# Side chains at the interface of a minibinder and a DUF7698 protein

The target is a DUF7698 domain-containing protein, or possibly one domain of it. Its binding site combines a loop, the helix that follows, and neighboring strands.

Target sequence: MKNAIYEKLAQDWKEHRIPKGEWNPEVLWAYKNTYAKNEHLDFKDLVEEEKIPALVKELRRVGINEFTISSSWGDLVSRLAVWQAEGARICGITTVLYEGTGIEPTEEKHAALLMKI

The starting design, a 72-residue minibinder: MTKNFDLDLKNMSDEEVAEFGREILEAHRNGLRVIFSFAKENEEEALKLIIAAFDDDLDEIIKTLLKIKKKQ

Modelled complex:
Amino acid sequence: MKNAIYEKLAQDWKEHRIPKGEWNPEVLWAYKNTYAKNEHLDFKDLVEEEKIPALVKELRRVGINEFTISSSWGDLVSRLAVWQAEGARICGITTVLYEGTGIEPTEEKHAALLMKI
Amino acid sequence: MTKNFDLDLKNMSDEEVAEFGREILEAHRNGLRVIFSFAKENEEEALKLIIAAFDDDLDEIIKTLLKIKKKQ
């Protein structure tokens, strides 16, 4: 992740400087669960609909203007309506990388929507 | 509310695929949650269907469904 805000998040995480309440929990979990080679935070389809408004507000506040959502191919459509109601736009389809399973590092490629706020 | 599309595209005629495309767009326009059984094996195409539905682009929906059918 190459955005200066992502670098700040990465550094704060590495140095255990994330004070209670400074980062939205969904941002922290997306950072933790996004394979480091990806350009964007990937929220997958893990953000519950009721949490999306607060998350979008937080992303705007900290200047994270682009992110991905990737499919577990059922819930993405209904949640996408909520993302768009909060002003997130679909900018295209991209590839995100997931960390593979097992004892050797592997990469899995998945399609994702590139979203911009 | 959810509309589950568990259909075997390879056995559908082109006319049936076009009708399926109209059903997807109508479900989307009515605010229904749409689920595709083929999405896991066709991730990019499933996302294209979602984008086309938001763009109200029936022709792109049908084109994408026909591509999935041919691939099956």

The binder's second strand meets the target loop around Gly74 and Asp75. Its second helix lies against the target helix, from Val77 to Gln84, and the target strands bearing Ile93 and Leu113.

All structures and binding effects here come from computation, and none has been tested by experiment. Each variant mutates the working design, meaning the best binder so far.

## The second helix and second strand

Variant 1 changes phenylalanine 54, which rests on target Leu80, Ala81 and Gln84, to leucine. Computed binding goes down, and the binder cannot be placed reliably. The smaller side chain may leave a gap in this setting.

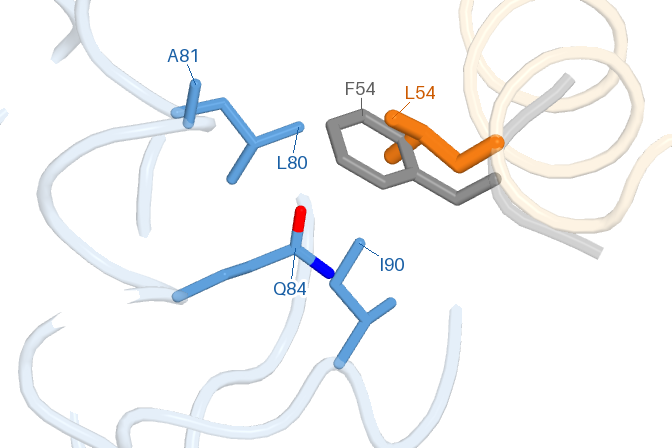
Phenylalanine 54 to leucine near target Leu80, Ala81 and Gln84, with the old side chain gray, the new one orange and target residues blue. Each close-up shows one of several predicted models, with close polar atoms joined by dashes; the description keeps to bonds found in a majority of the models.

Variant 2 changes alanine 53, a helix residue without lasting target contact, to isoleucine. It is predicted to bind far more weakly, with an uncertain placement. A bulky, branched side chain may not fit here.

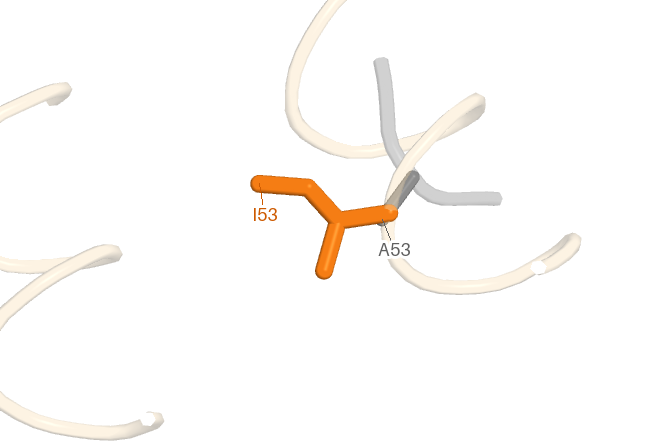
Alanine 53 to isoleucine, with no target residue close enough to draw.

Variant 3 changes serine 37, a strand residue with no regular target partner, to aspartate. Computed binding drops sharply. No dependable complex emerges, so contacts cannot explain the loss.

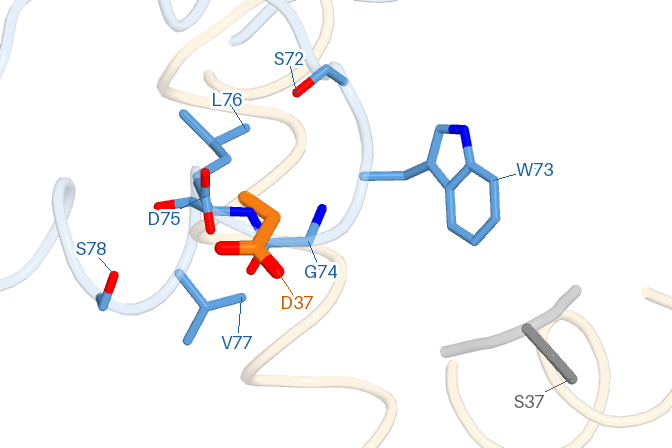
Overlay of serine 37 to aspartate, with target Ser72 through Ser78.

Variant 4 changes glutamate 44 to isoleucine and leucine 47 to tryptophan. Both original residues touch target Ile93, and Leu47 also covers target Ala111, Ala112 and Leu113. The variant is predicted to bind much worse and has no clear orientation. The large indole may overfill this patch.

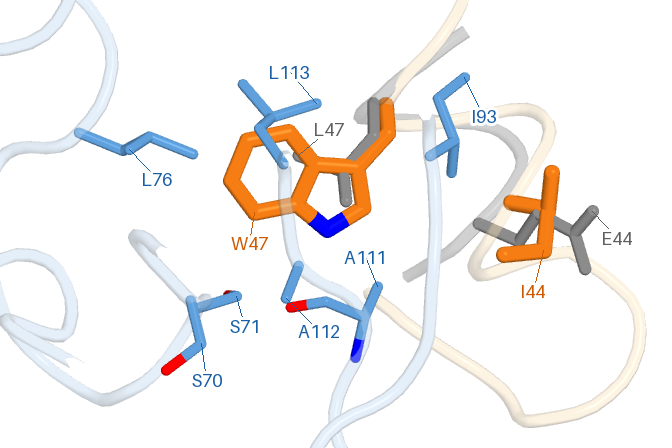
Glutamate 44 to isoleucine and leucine 47 to tryptophan, near target Ile93 and Leu113.

Variant 5 changes arginine 33 to asparagine and isoleucine 35 to leucine. Arg33 forms a salt bridge with target Asp75, while Ile35 meets target Gly74. Computed binding falls, and the docking is doubtful. Losing the positive charge could contribute.

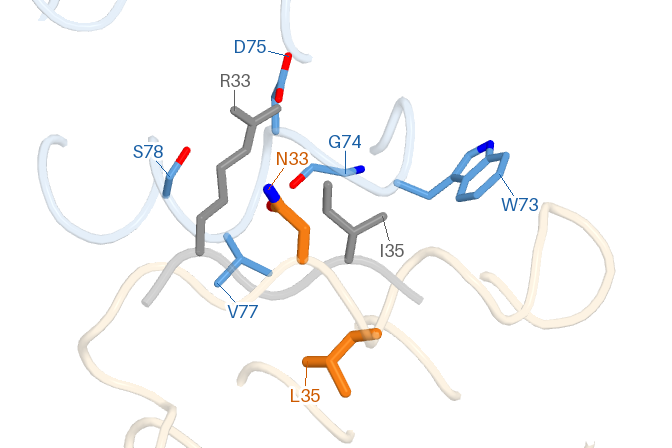
Overlay of arginine 33 to asparagine and isoleucine 35 to leucine, with target Gly74 and Asp75.

Variant 6 changes lysine 40 to tyrosine and glutamate 43 to tryptophan. Lys40 grazes target Trp73 from a loop, and Glu43 hydrogen-bonds to target His110 and the target Ala111 backbone. The prediction is weaker binding, without a reliable arrangement. Tryptophan cannot accept hydrogen bonds as glutamate does, which may matter.

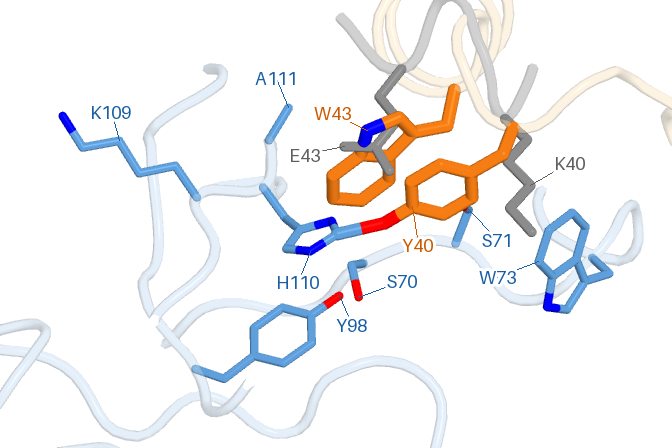
Lysine 40 to tyrosine and glutamate 43 to tryptophan, near target Trp73 and His110.

Variant 7 changes serine 37 to lysine and isoleucine 50 to alanine. Only Ile50 has a steady partner, target Val77. Computed binding goes far down. The complex is uncertain, and either mutation could be responsible.

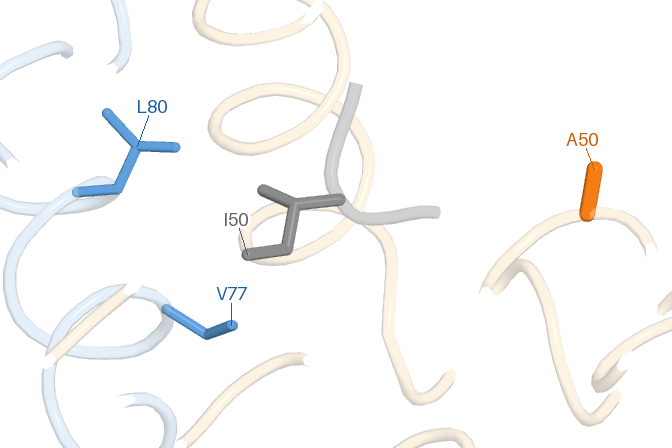
Overlay of isoleucine 50 to alanine, with target Val77 and Leu80.

Variant 8 changes glutamate 43, the partner of target His110, to glutamine, and isoleucine 51, which lies on target Ile90, Ile93 and Leu113, to methionine. It is predicted to bind far worse, with no settled position. Although both mutations look conservative, the lost charge or branched shape may be important.

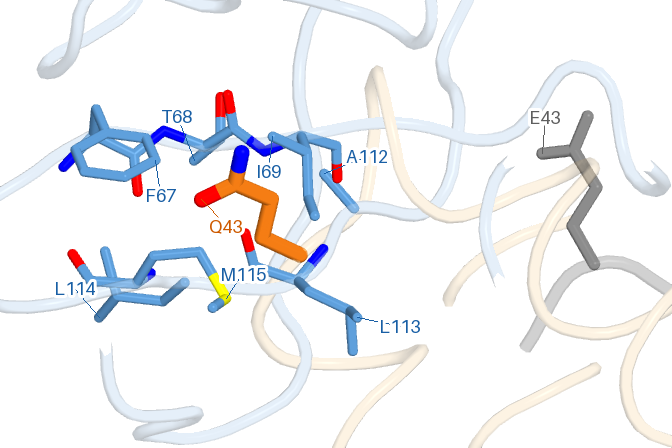
Overlay of glutamate 43 to glutamine, with target Ile69, Ala112 and Leu113.

Variant 9 changes arginine 33, paired with target Asp75, to glutamine, and phenylalanine 36, which brushes target Trp73, to methionine. Computed binding declines and the placement is unclear. Again, the missing salt bridge is a plausible cause.

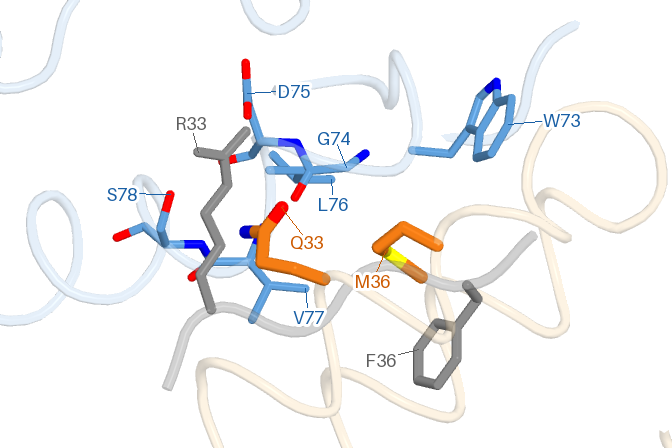
Overlay of arginine 33 to glutamine and phenylalanine 36 to methionine, with target Trp73 and Asp75.

Variant 10 changes leucine 47, seated on the target strands, to valine. Much weaker binding is predicted, with no trustworthy complex. Valine probably falls short of the surface that leucine covers.

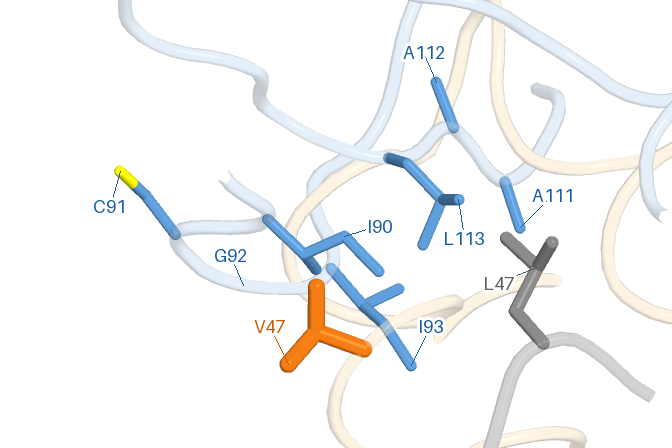
Overlay of leucine 47 to valine, with target Ile93, Ala111 and Leu113.

Variant 11 changes isoleucine 50 to alanine and phenylalanine 54 to leucine. Both originals lie on the target helix, at Val77 and around Leu80 respectively. The pair is predicted to bind better and replaces the start as the working design.

Leu54 now reaches target Val77 as well as Leu80 and Ala81, while Ala50 only skims that helix. Binder His28 also meets target Val77. Since Leu54 alone is unfavorable, its value depends on position 50. Perhaps shrinking both lets the helices settle together.

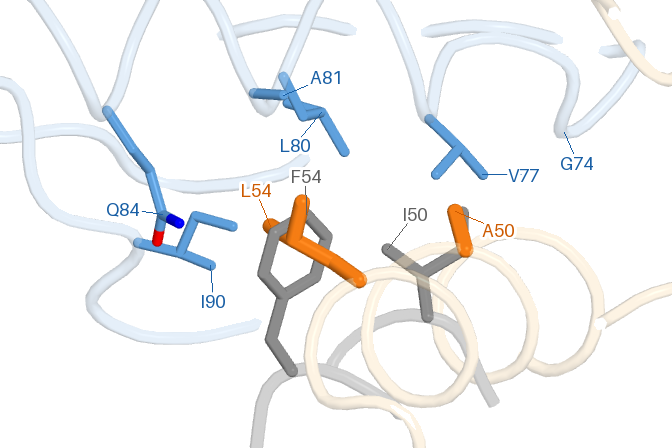
Isoleucine 50 to alanine and phenylalanine 54 to leucine, near target Val77, Leu80 and Ala81.

## Around the target loop and helix

Variant 12 changes lysine 40, now lightly touching target Ser72, to asparagine. Computed binding rises greatly, and the mutation joins the working design.

Asn40 itself has no lasting target contact. However, binder Phe36 gains a backbone hydrogen bond to the target Gly74 backbone, binder Val34 meets target Val77, and binder Arg33 adds a salt bridge to target Glu49. The benefit seems indirect, arising from how the strand sits.

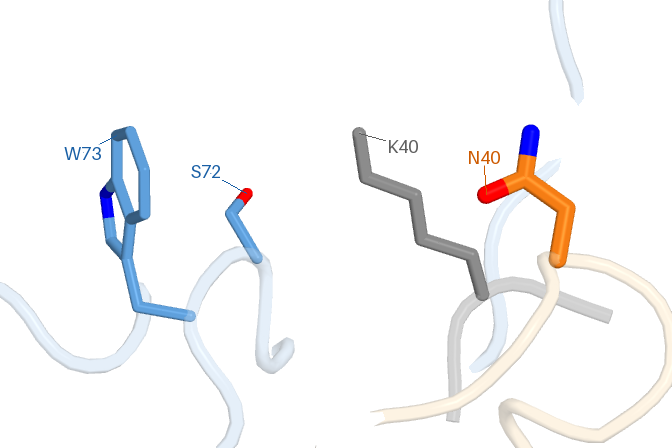
Lysine 40 to asparagine, near target Ser72 and Trp73.

Variant 13 changes isoleucine 35, now against target Asp75, to lysine. It is predicted to bind much more weakly. The binder docks differently, with Lys35 forming a salt bridge to target Glu66 and touching target Leu114. The new charge pair apparently cannot make up for the arrangement lost.

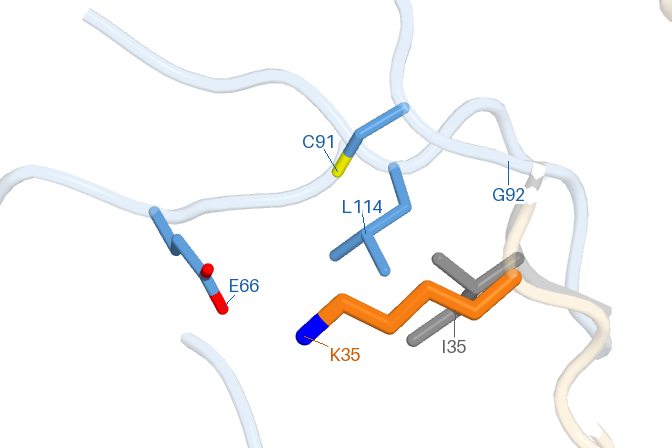
Overlay of isoleucine 35 to lysine, with target Glu66 and Leu114.

Variant 14 changes phenylalanine 38, a loop residue covering target Gly74, to asparagine, and leucine 54, on the target helix, back to phenylalanine. Computed binding falls steeply. Asn38 makes no steady contact, Phe54 trades target Val77 for Gln84, and binder Phe36 loses its backbone hydrogen bond. Either mutation might unseat the strand.

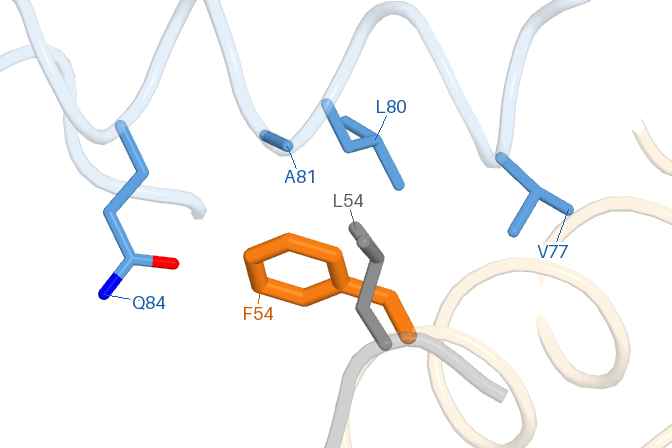
Leucine 54 to phenylalanine, near target Val77, Leu80 and Gln84.

Variant 15 changes arginine 33 to tyrosine and isoleucine 35 to asparagine. Both originals contact target Asp75, and Arg33 also pairs with target Glu49. Far worse binding is predicted. The binder shifts, leaving Tyr33 on target Ser78 and Asn35 on target Asp75. The salt bridges and the grip on target Gly74 disappear, which probably explains much of the loss.

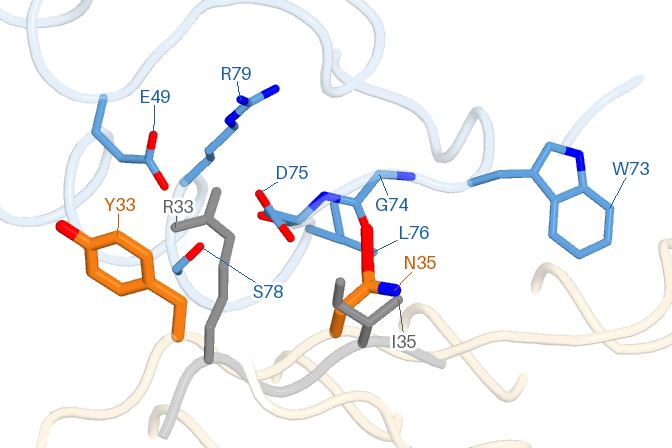
Arginine 33 to tyrosine and isoleucine 35 to asparagine, near target Glu49, Asp75 and Ser78.

Variant 16 changes arginine 33, bridging target Glu49 and Asp75, to glutamate, and alanine 53, just within reach of target Val77, to threonine. Computed binding goes down. Thr53 rests against target Val77, but Glu33 faces the same acidic residues, and repulsion likely outweighs the added packing.

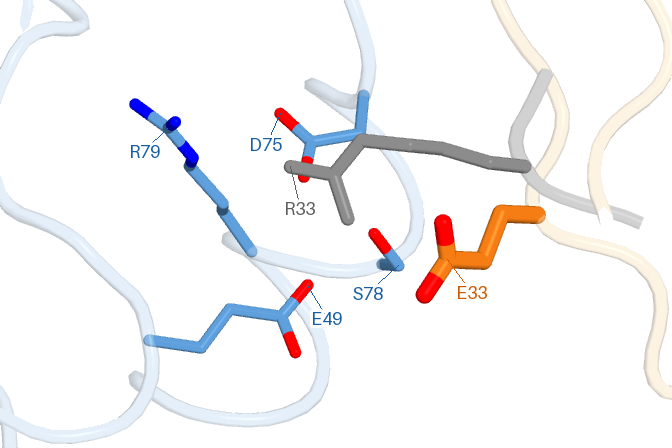
Arginine 33 to glutamate, near target Glu49, Asp75 and Arg79.

Variant 17 changes isoleucine 35, on target Asp75, to histidine, and alanine 50, grazing target Leu76 and Val77, to valine. It is predicted to bind more weakly. His35 meets target Trp73 and Gly74, and Val50 presses on target Leu76 and Val77. Binder Phe38 moves from target Gly74 to Trp73, so the new contacts may displace a more useful one.

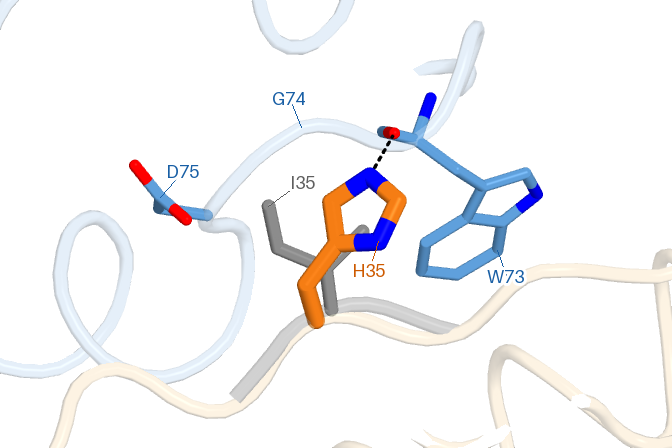
Isoleucine 35 to histidine, near target Trp73, Gly74 and Asp75.

Variant 18 changes isoleucine 35 to tryptophan and glutamate 44 to lysine, at contacts with target Asp75 and Ile93 respectively. Computed binding decreases. Both contacts persist, but Trp35 also covers target Gly74, which binder Phe38 leaves. Crowding at the loop or the charge reversal could be responsible.

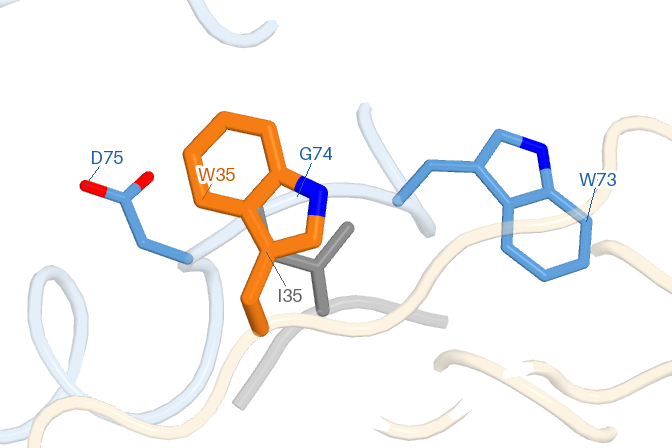
Isoleucine 35 to tryptophan, near target Trp73, Gly74 and Asp75.

## The loops flanking the binder strand

Variant 19 changes leucine 32 to glutamate and asparagine 40 back to lysine. Neither old residue touches the target consistently. The variant is predicted to bind more tightly, and both mutations are kept.

Lys40 now lies against target His110, and binder Phe36 gains contact with target Val77. Glu32 has no steady target partner. Because removing Lys40 is favorable in variant 12, its effect appears to depend on position 32, though the contacts do not show how.

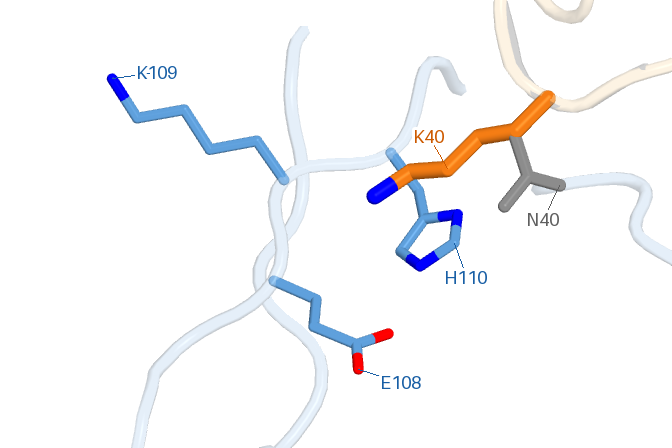
Asparagine 40 to lysine, near target Glu108, Lys109 and His110.

## The whole interface

Variant 19 is the best design overall. It has a confidently modeled interface and is predicted to bind far better than the start, from which it differs by Glu32, Ala50 and Leu54.

Final sequence: MTKNFDLDLKNMSDEEVAEFGREILEAHRNGERVIFSFAKENEEEALKLAIAALDDDLDEIIKTLLKIKKKQ

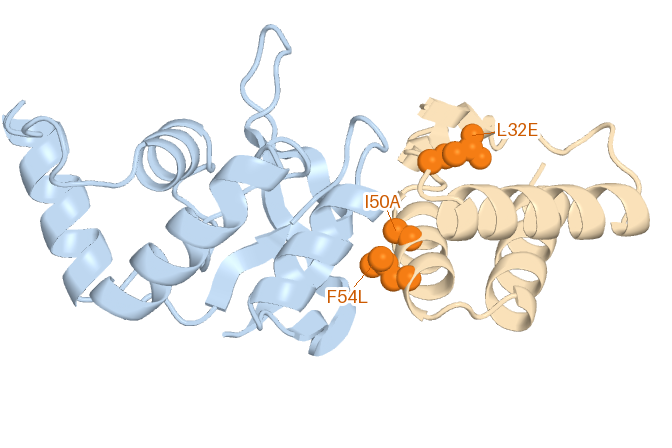
The final complex, with the target pale blue, the binder pale orange and side chains that differ from the start as orange spheres.

On the binder helix, the predictions favor medium-sized hydrophobic residues, Leu47 and Ile51, against the target strands, with Glu43 hydrogen-bonding to target His110. Facing the target helix, they favor small Ala50 together with Leu54, and alanine at 53.

Along the target loop, they favor a binder with positive Arg33 beside the target's acidic residues, aliphatic Ile35, a backbone hydrogen bond from Phe36, and aromatic Phe38 over target Gly74. In the binder loops, Glu32 and Lys40 are supported as a pair.

The predictions argue against valine at binder position 47, isoleucine at 53, and charge at 35 or 37. Variants that replace binder Arg33 or Glu43, or put a ring at 35 or 47, also lower computed binding, although each carries a second mutation that may share the blame.